# Tuning a nanobody against a DUF6673 protein

The target, a DUF6673 domain-containing protein from Oscillospiraceae: MSLYKFGNFEIEFDPTDVAFVEKYEFAVTKYQERITTVSKEGKASEVMMRICDIFYDVFDSLFGKGTSKKMFGKTNSVDLCAKALKQLANGMNDYSKTLELLPKGTVGSSAKGKK

The starting nanobody: QVQLVESGGGSVQAGGSLRLSCAASGVTLSKLNMGWFRQAPGKQREFVAAIGRLTGKQYYADSVKGRFTITRDNAKNTMYLQMDSLKPEDTAVYYCNAFQIDSYGTILQYWGQGTQVTVSS

The two are predicted to dock like this:
């Protein structure tokens, strides 16, 4: 079990639970789809809000409806959303390190940043 | 350093098949979430298929389910998209995509150059 914390929000999750890992991979796959196709029309603030909504759906799909509201309250900040996703990804990367220590064949079974 | 190179595009008649390849270099394929997107002229780029790096689970857009199959070959560091029962609506430039959210919180993503698929009636 691992503990995810962001501000006052806390939730336990199990990065070795197959059902959770599948939810996580689905959520990040959907994130990639939506961020790639997000409309850039209108004011910068409208575009930033659409981006925040994509992040909100990641957390709500992983931890349940209403999670993003608990995490972010009334604040709509792309930077805060990105930081929150970074923290979750760090927990999942720790699981990946654990898998590398297992003998080969135990689990079926990793590049650069931009911006 | 990371490069994705698509191949296997071309022209076929409706009902035909094509197999796209995406060869990855500069990174081990199994460390990436990988997928295919496509873009028809005058349309937004759309999701086609993906395969998860941790589970190997396959994901498909509704428009291609049952007709397209995504696979990967870790020994060849290559991902494939088998496209069967092709329709004129599948005509598009197909792009290989890979991404990972790294420990620094940066979303790493890479795109291939695209390969044209044309399906005629």
């Amino acid at each position: 079990m691992s503990l995810y914390k962001f501000g006052n929000f806390e939730i336990e999750f199990d990065p070795t639970d197959v059902a959770f890992v599948e939810k996580y991979e689905f959520a990040v796959t959907k994130y990639q789809e939506r961020i790639t196709t997000v409309s850039k029309e209108g004011k910068a603030s409208e575009v930033m809000m659409r981006i925040c909504d994509i992040f909100y759906d990641v957390f709500d799909s992983l931890f349940g409806k209403g999670t993003s509201k608990k995490m972010f309250g009334k604040t709509n900040s792309v930077d805060l959303c990105a930081k929150a996703l970074k923290q979750l990804a760090n927990g999942m990367n720790d699981y990946s390190k654990t898998l590398e220590l297992l003998p080969k064949g135990t689990v079926g079974s990793s590049a650069k940043g931009k911006k | 350093q990371v490069q994705l190179v698509e191949s296997g595009g071309g022209s076929v008649q409706a009902g035909g098949s094509l197999r796209l390849s995406c060869a990855a270099s500069g990174v081990t394929l199994s460390k990436l979430n990988m997928g295919w997107f496509r873009q028809a002229p005058g349309k937004q780029r759309e999701f086609v298929a993906a395969i998860g790096r941790l589970t190997g689970k396959q994901y498909y857009a509704d428009s291609v389910k049952g007709r397209f199959t995504i696979t990967r070959d870790n020994a060849k560091n290559t991902m494939y998209l088998q496209m069967d029962s092709l329709k004129p609506e599948d005509t598009a430039v197909y792009y290989c995509n890979a991404f990972q959210i790294d420990s620094y919180g940066t979303i790493l993503q890479y795109w291939g150059q695209g390969t044209q698929v044309t399906v005629s009636s």

The site centers on a helical stretch of the target from V21 to T37, with a second helical patch around L85 and A89. The binder's CDR2 meets target V21, E22, E25 and F26. Its CDR3 reaches target V28, Y31, Q32 and the second patch, while framework residues F37, F47 and W111 cover target T29 to T36.

Numbering is sequential along each chain, with no antibody scheme. Mutations are always in the binder, and each step modifies the reference, the best design so far. All structures and binding effects are computed estimates, untested by experiment.

## Step 1: R53->Q

How does the R53->Q variant fare against the target? It is predicted to fare worse than the reference.

In CDR2, R53 hydrogen-bonds to target S96 and, through its backbone, to target E25. The shorter, uncharged glutamine may miss S96, but the variant has no reliable modeled position to confirm this. R53 stays.

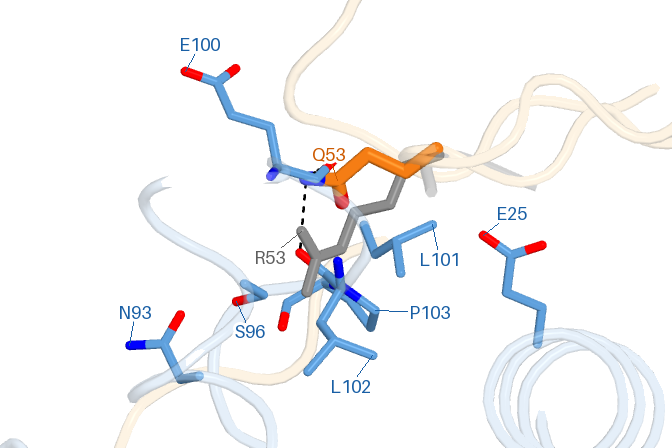
R53->Q near target E25 and S96, with the old side chain gray, the new one orange and target residues blue. Each close-up shows one of several predicted models, with close polar atoms joined by dashes; the description keeps to bonds found in a majority of the models.

## Step 2: Y104->L

After Y104->L, does the binder attach better? No, it is predicted to attach about as before.

This CDR3 tyrosine only grazes target K86 and N90, and leucine just brushes N90. The ring seems to contribute little at this edge of the site. The reference is unchanged.

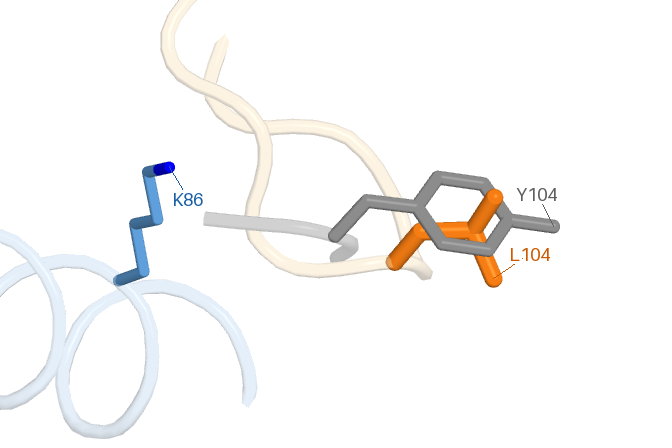
Y104->L beside target K86.

## Step 3: R53->Q and I107->L

Are R53->Q and I107->L together harmful or helpful to the complex? Helpful, by prediction, and the pair enters the reference.

Q53 keeps the backbone bond to target E25 but lacks the bond to S96. In CDR3, I107 rests against target Y31, whereas leucine, branching farther from the backbone, reaches Q32 as well. Binder I101 also gains target Y31, while binder F99 loses target V28. Since R53->Q alone is unfavorable, the comparison with step 1 points to L107 as the source of the gain, at least alongside Q53.

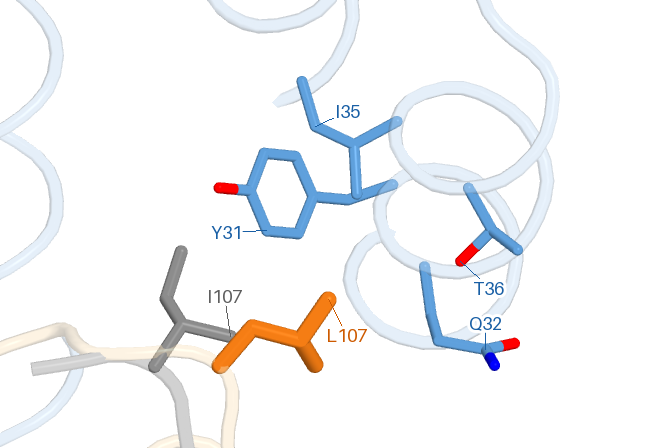
I107->L among target Y31, Q32, I35 and T36.

## Step 4: T55->K

Does T55->K weaken or strengthen the association? It greatly weakens the predicted association and is dropped.

T55 in CDR2 nestles against target E22 and E25, hydrogen-bonding to E25 through both backbone and side chain. Lysine might seem a natural partner for glutamates, yet the variant cannot be placed with confidence. A long, flexible amine probably cannot replace a hydroxyl held so close to the backbone.

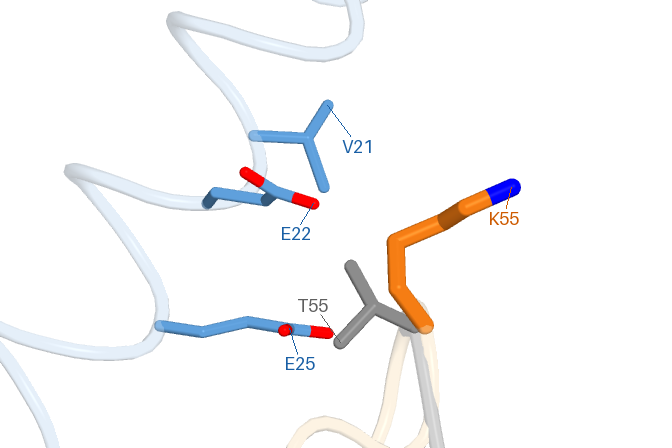
T55->K near target V21, E22 and E25.

## Step 5: L54->I

Would you expect L54->I to help the binder engage the target? No, it is predicted to hinder engagement, so L54 remains.

In CDR2, L54 touches target V21 and Y24. Isoleucine keeps V21 and the backbone bond to target E25 but loses Y24. Binder F37 and Y59 let go of target T36 and T29, respectively, although Y59 gains a bond to the target's E22 backbone and binder F99 regains target V28. This mixed exchange suggests a shifted fit, with no single clear cause.

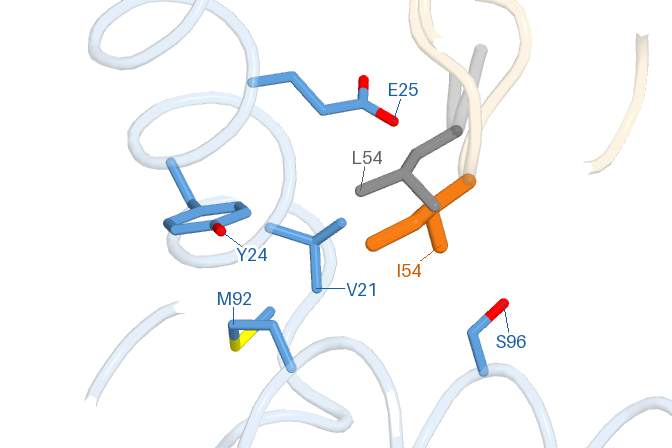
L54->I among target V21, Y24 and E25.

## Step 6: G52->A, Q53->S, L54->I and L107->I

Say we introduce G52->A, Q53->S, L54->I and L107->I: gain, loss or no real change? A large predicted loss, and none is kept.

The first three alter the CDR2 segment facing target E25, and the last removes the leucine that meets target Y31 and Q32. No trustworthy complex emerges. Earlier steps make both isoleucines suspects, but the blame cannot be divided among these mutations.

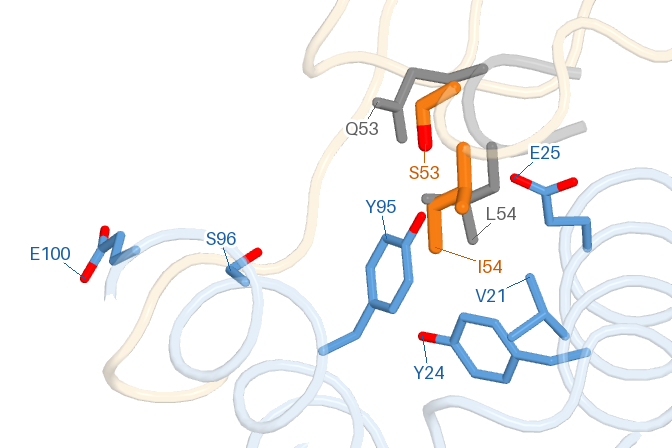
L54->I and Q53->S near target V21, Y24, E25 and S96.

## Step 7: Q109->S

How does Q109->S compare with the reference? It fares worse in the prediction, and Q109 stays.

This CDR3 glutamine hydrogen-bonds to target Q32 and T36, while the shorter serine reaches only Q32. Binder F37 also loses target T36, and binder Y59 loses target T29. Binder F99 gains target V28 and T29, evidently without compensating. Glutamine's reach may help seat this end of the interface.

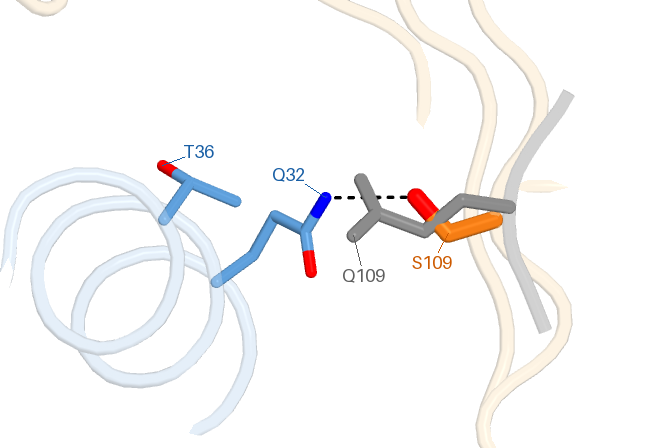
Q109->S beside target Q32 and T36.

## Step 8: I101->L

Does the binder attach better with I101->L? Yes, predicted attachment improves, and this variant becomes the reference.

In CDR3, I101 contacts target V28, Y31 and A89. Leucine trades Y31 for L85, bridging nonpolar residues from both helical stretches. Binder S103 gains a backbone-to-backbone hydrogen bond with target N90, and binder F37 and F99 pick up target T37 and T29, respectively. The two side chains are equal in size, so shape probably seats the loop better.

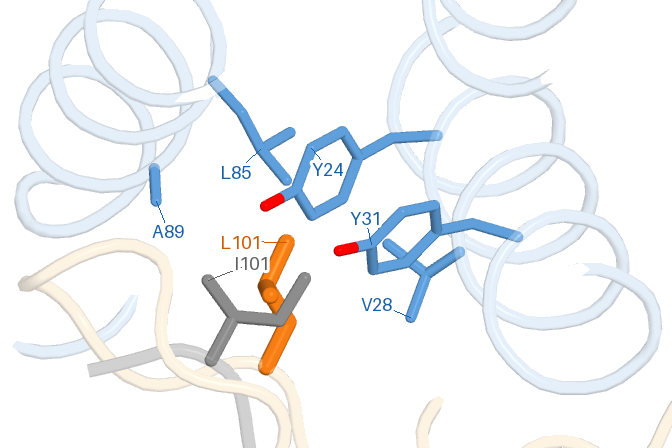
I101->L among target V28, Y31, L85 and A89.

## Step 9: G56->E, N97->D, L101->E and G105->N

Is combining G56->E, N97->D, L101->E and G105->N harmful or helpful? Very harmful to the modeled complex, so the set is discarded.

The variant has no dependable binding position. In the reference, G56 skims target E25, N97 hydrogen-bonds to target Q32, and G105 lies lightly against target L85, K86 and A89. Adding acid near E25 could cause repulsion, and burying glutamate in L101's nonpolar niche should be costly. Neither explanation is tested alone.

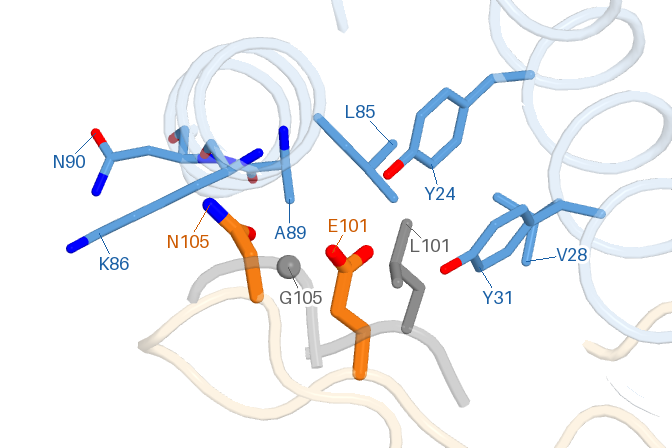
L101->E and G105->N, laid onto the earlier design's pose, near target V28, L85, K86 and A89.

## Step 10: L54->D, T55->N, L101->F and L108->Y

Do L54->D, T55->N, L101->F and L108->Y weaken or strengthen the association? They sharply weaken it in the prediction, and the reference stands.

With no credible docked structure, the reasons are inferences. D54 would put an acid beside target E25, N55 removes the hydroxyl that bonds to E25, and F101 may crowd target V28 and L85. Binder L108 has no lasting target contact to lose.

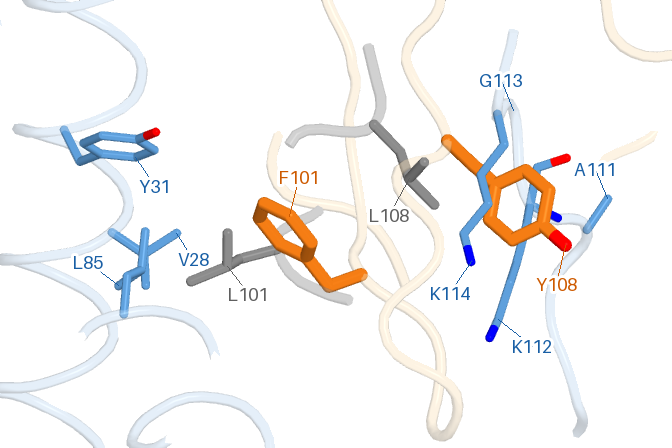
L101->F and L108->Y, laid onto the earlier design's pose, near target V28, Y31, L85 and K112.

## Step 11: L101->F, D102->S, Y104->R and G105->Y

Should L101->F, D102->S, Y104->R and G105->Y help engagement? No, they are expected to hinder it severely, and none is retained.

Again the binder's placement is uncertain. In the reference, D102, Y104 and G105 only skirt the target's L85 to A89 patch. New rings at 101 and 105 could crowd it, and R104 could repel target K86. F101 appears in both this setback and the previous one, but never by itself.

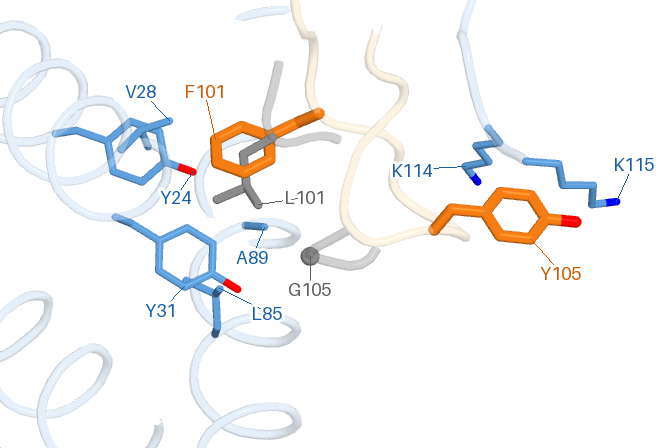
L101->F and G105->Y, laid onto the earlier design's pose, near target V28, Y31, L85 and A89.

## Step 12: L32->F, G52->A, G56->R and Y104->D

Suppose we make L32->F, G52->A, G56->R and Y104->D: gain, loss or no real change? A predicted gain, and all four join the reference.

A52's methyl group rests on target E25, which glycine only grazes. Neither F32 in CDR1 nor R56 holds a steady target contact, and D104 touches target K86 as lightly as tyrosine does. Still, R56 near target glutamates and D104 near a lysine may offer favorable charge.

Binder F37 gains target E33, and binder K57 settles against target E22. Binder T55 loses its close packing with target E25, and binder Q109 its bond to target T36, so that bond alone may not explain step 7. No single mutation can take the credit.

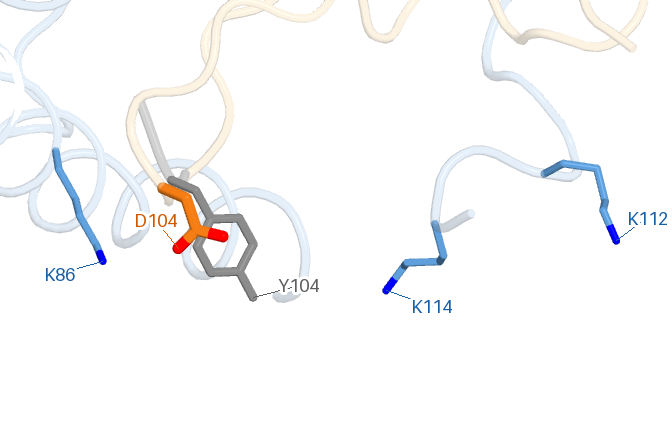
Y104->D near target K86, K112 and K114.

## Step 13: L54->V

How does the L54->V variant fare? About equally, by prediction, so L54 stays.

Valine preserves leucine's contacts with target V21 and E25, including the backbone bond, and adds target L99. Valine and isoleucine both branch next to the backbone, so branching alone cannot account for step 5. The surrounding sequence has also changed since then.

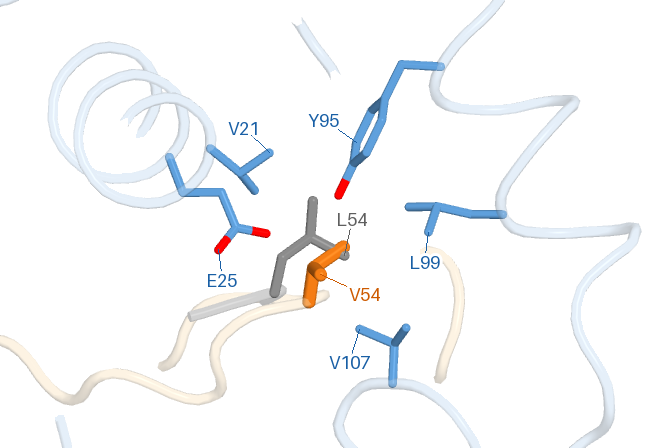
L54->V near target V21, E25 and L99.

## Step 14: N33->M

Does N33->M make the binder attach better? No, modeled attachment is about the same, and N33 remains.

In CDR1, asparagine brushes target E25 and V28, while the longer methionine lies firmly against both. The contacts do not explain why this brings no benefit.

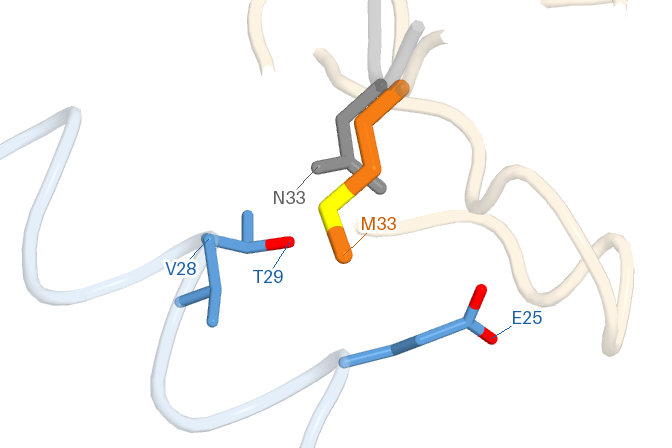
N33->M beside target E25, V28 and T29.

## Step 15: K31->D and T55->S

Are K31->D and T55->S harmful or helpful? Neither: the pair is predicted to be roughly neutral and is not adopted.

K31 in CDR1 has only faint contact with the target's K112 to K114 loop, and aspartate has none that persists. S55 gives up packing with target V21 and E22, and binder F37 loses target E33. Serine nevertheless keeps both hydrogen bonds to target E25, suggesting that threonine's hydroxyl matters more than its methyl.

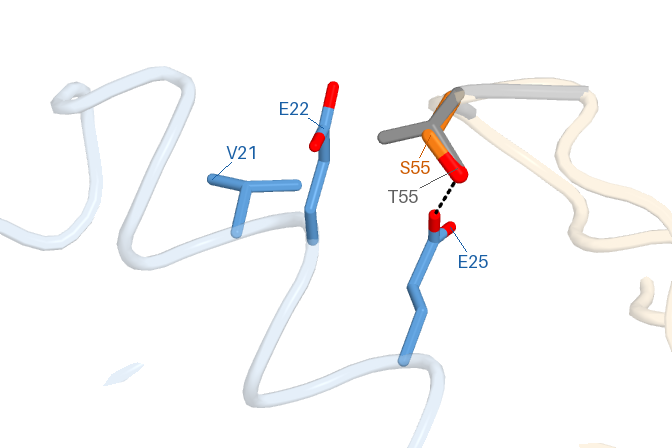
T55->S near target V21, E22 and E25.

## Step 16: L107->T

Does L107->T weaken or strengthen the association? It weakens the predicted association, so L107 is kept.

Leucine covers target Y31 and Q32, whereas the smaller, more polar threonine only glances off Y31. Binder K57 also loses its packing with target E22. As step 3 suggests, this position seems to benefit from leucine's nonpolar reach.

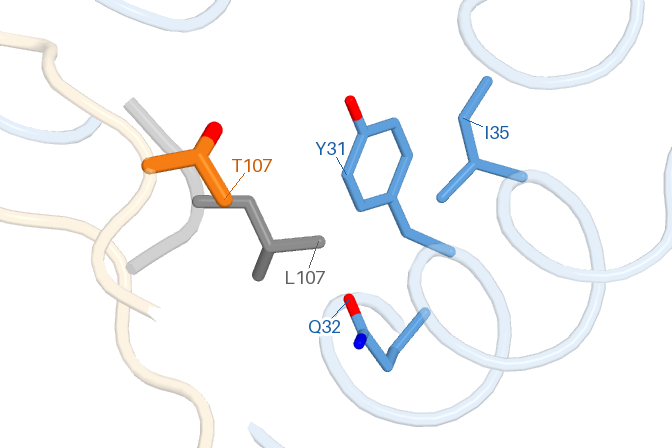
L107->T beside target Y31, Q32 and I35.

## The final design and what the target favors

The best design is the reference from step 12: QVQLVESGGGSVQAGGSLRLSCAASGVTLSKFNMGWFRQAPGKQREFVAAIAQLTRKQYYADSVKGRFTITRDNAKNTMYLQMDSLKPEDTAVYYCNAFQLDSDGTLLQYWGQGTQVTVSS

It carries L32->F, G52->A, R53->Q, G56->R, I101->L, Y104->D and I107->L. It is predicted to bind far better than the start, with a confidently modeled interface.

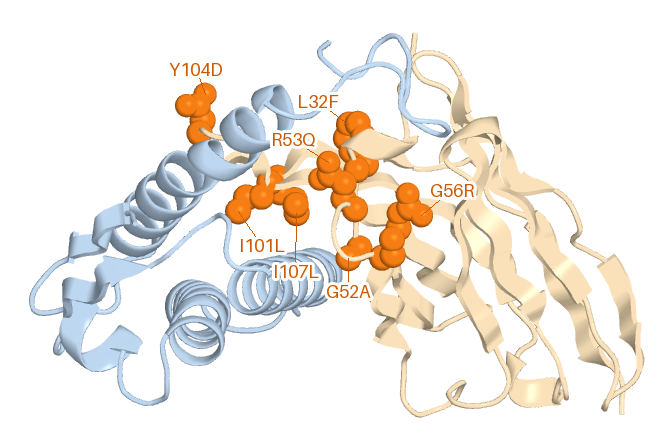
The whole final complex, with the target pale blue, the binder pale orange and side chains that differ from the start as orange spheres.

The predictions favor a CDR2 that grips target E25 through the backbone of binder residues 53 to 55 and a small hydroxyl side chain at 55. Leucine or valine at 54 covers target V21, and binder K57 forms a salt bridge with target E22.

In CDR3, they favor leucine at 101, bridging target V28, L85 and A89, and at 107, covering target Y31 and Q32. Binder N97 and Q109 supply amides for target Q32, and the backbone of binder S103 meets target N90. The binder's aromatic F37, F47, Y59, F99 and W111 line the main helix, though none is varied here.

The predictions argue against lysine at 55, isoleucine at 54, serine at 109, threonine at 107 and R53->Q on its own. Charged or aromatic residues at 101 look risky, but appear only in combinations. Throughout, side-chain shape and well-placed hydrogen bonds seem a better guide than simply adding contacts or opposite charges.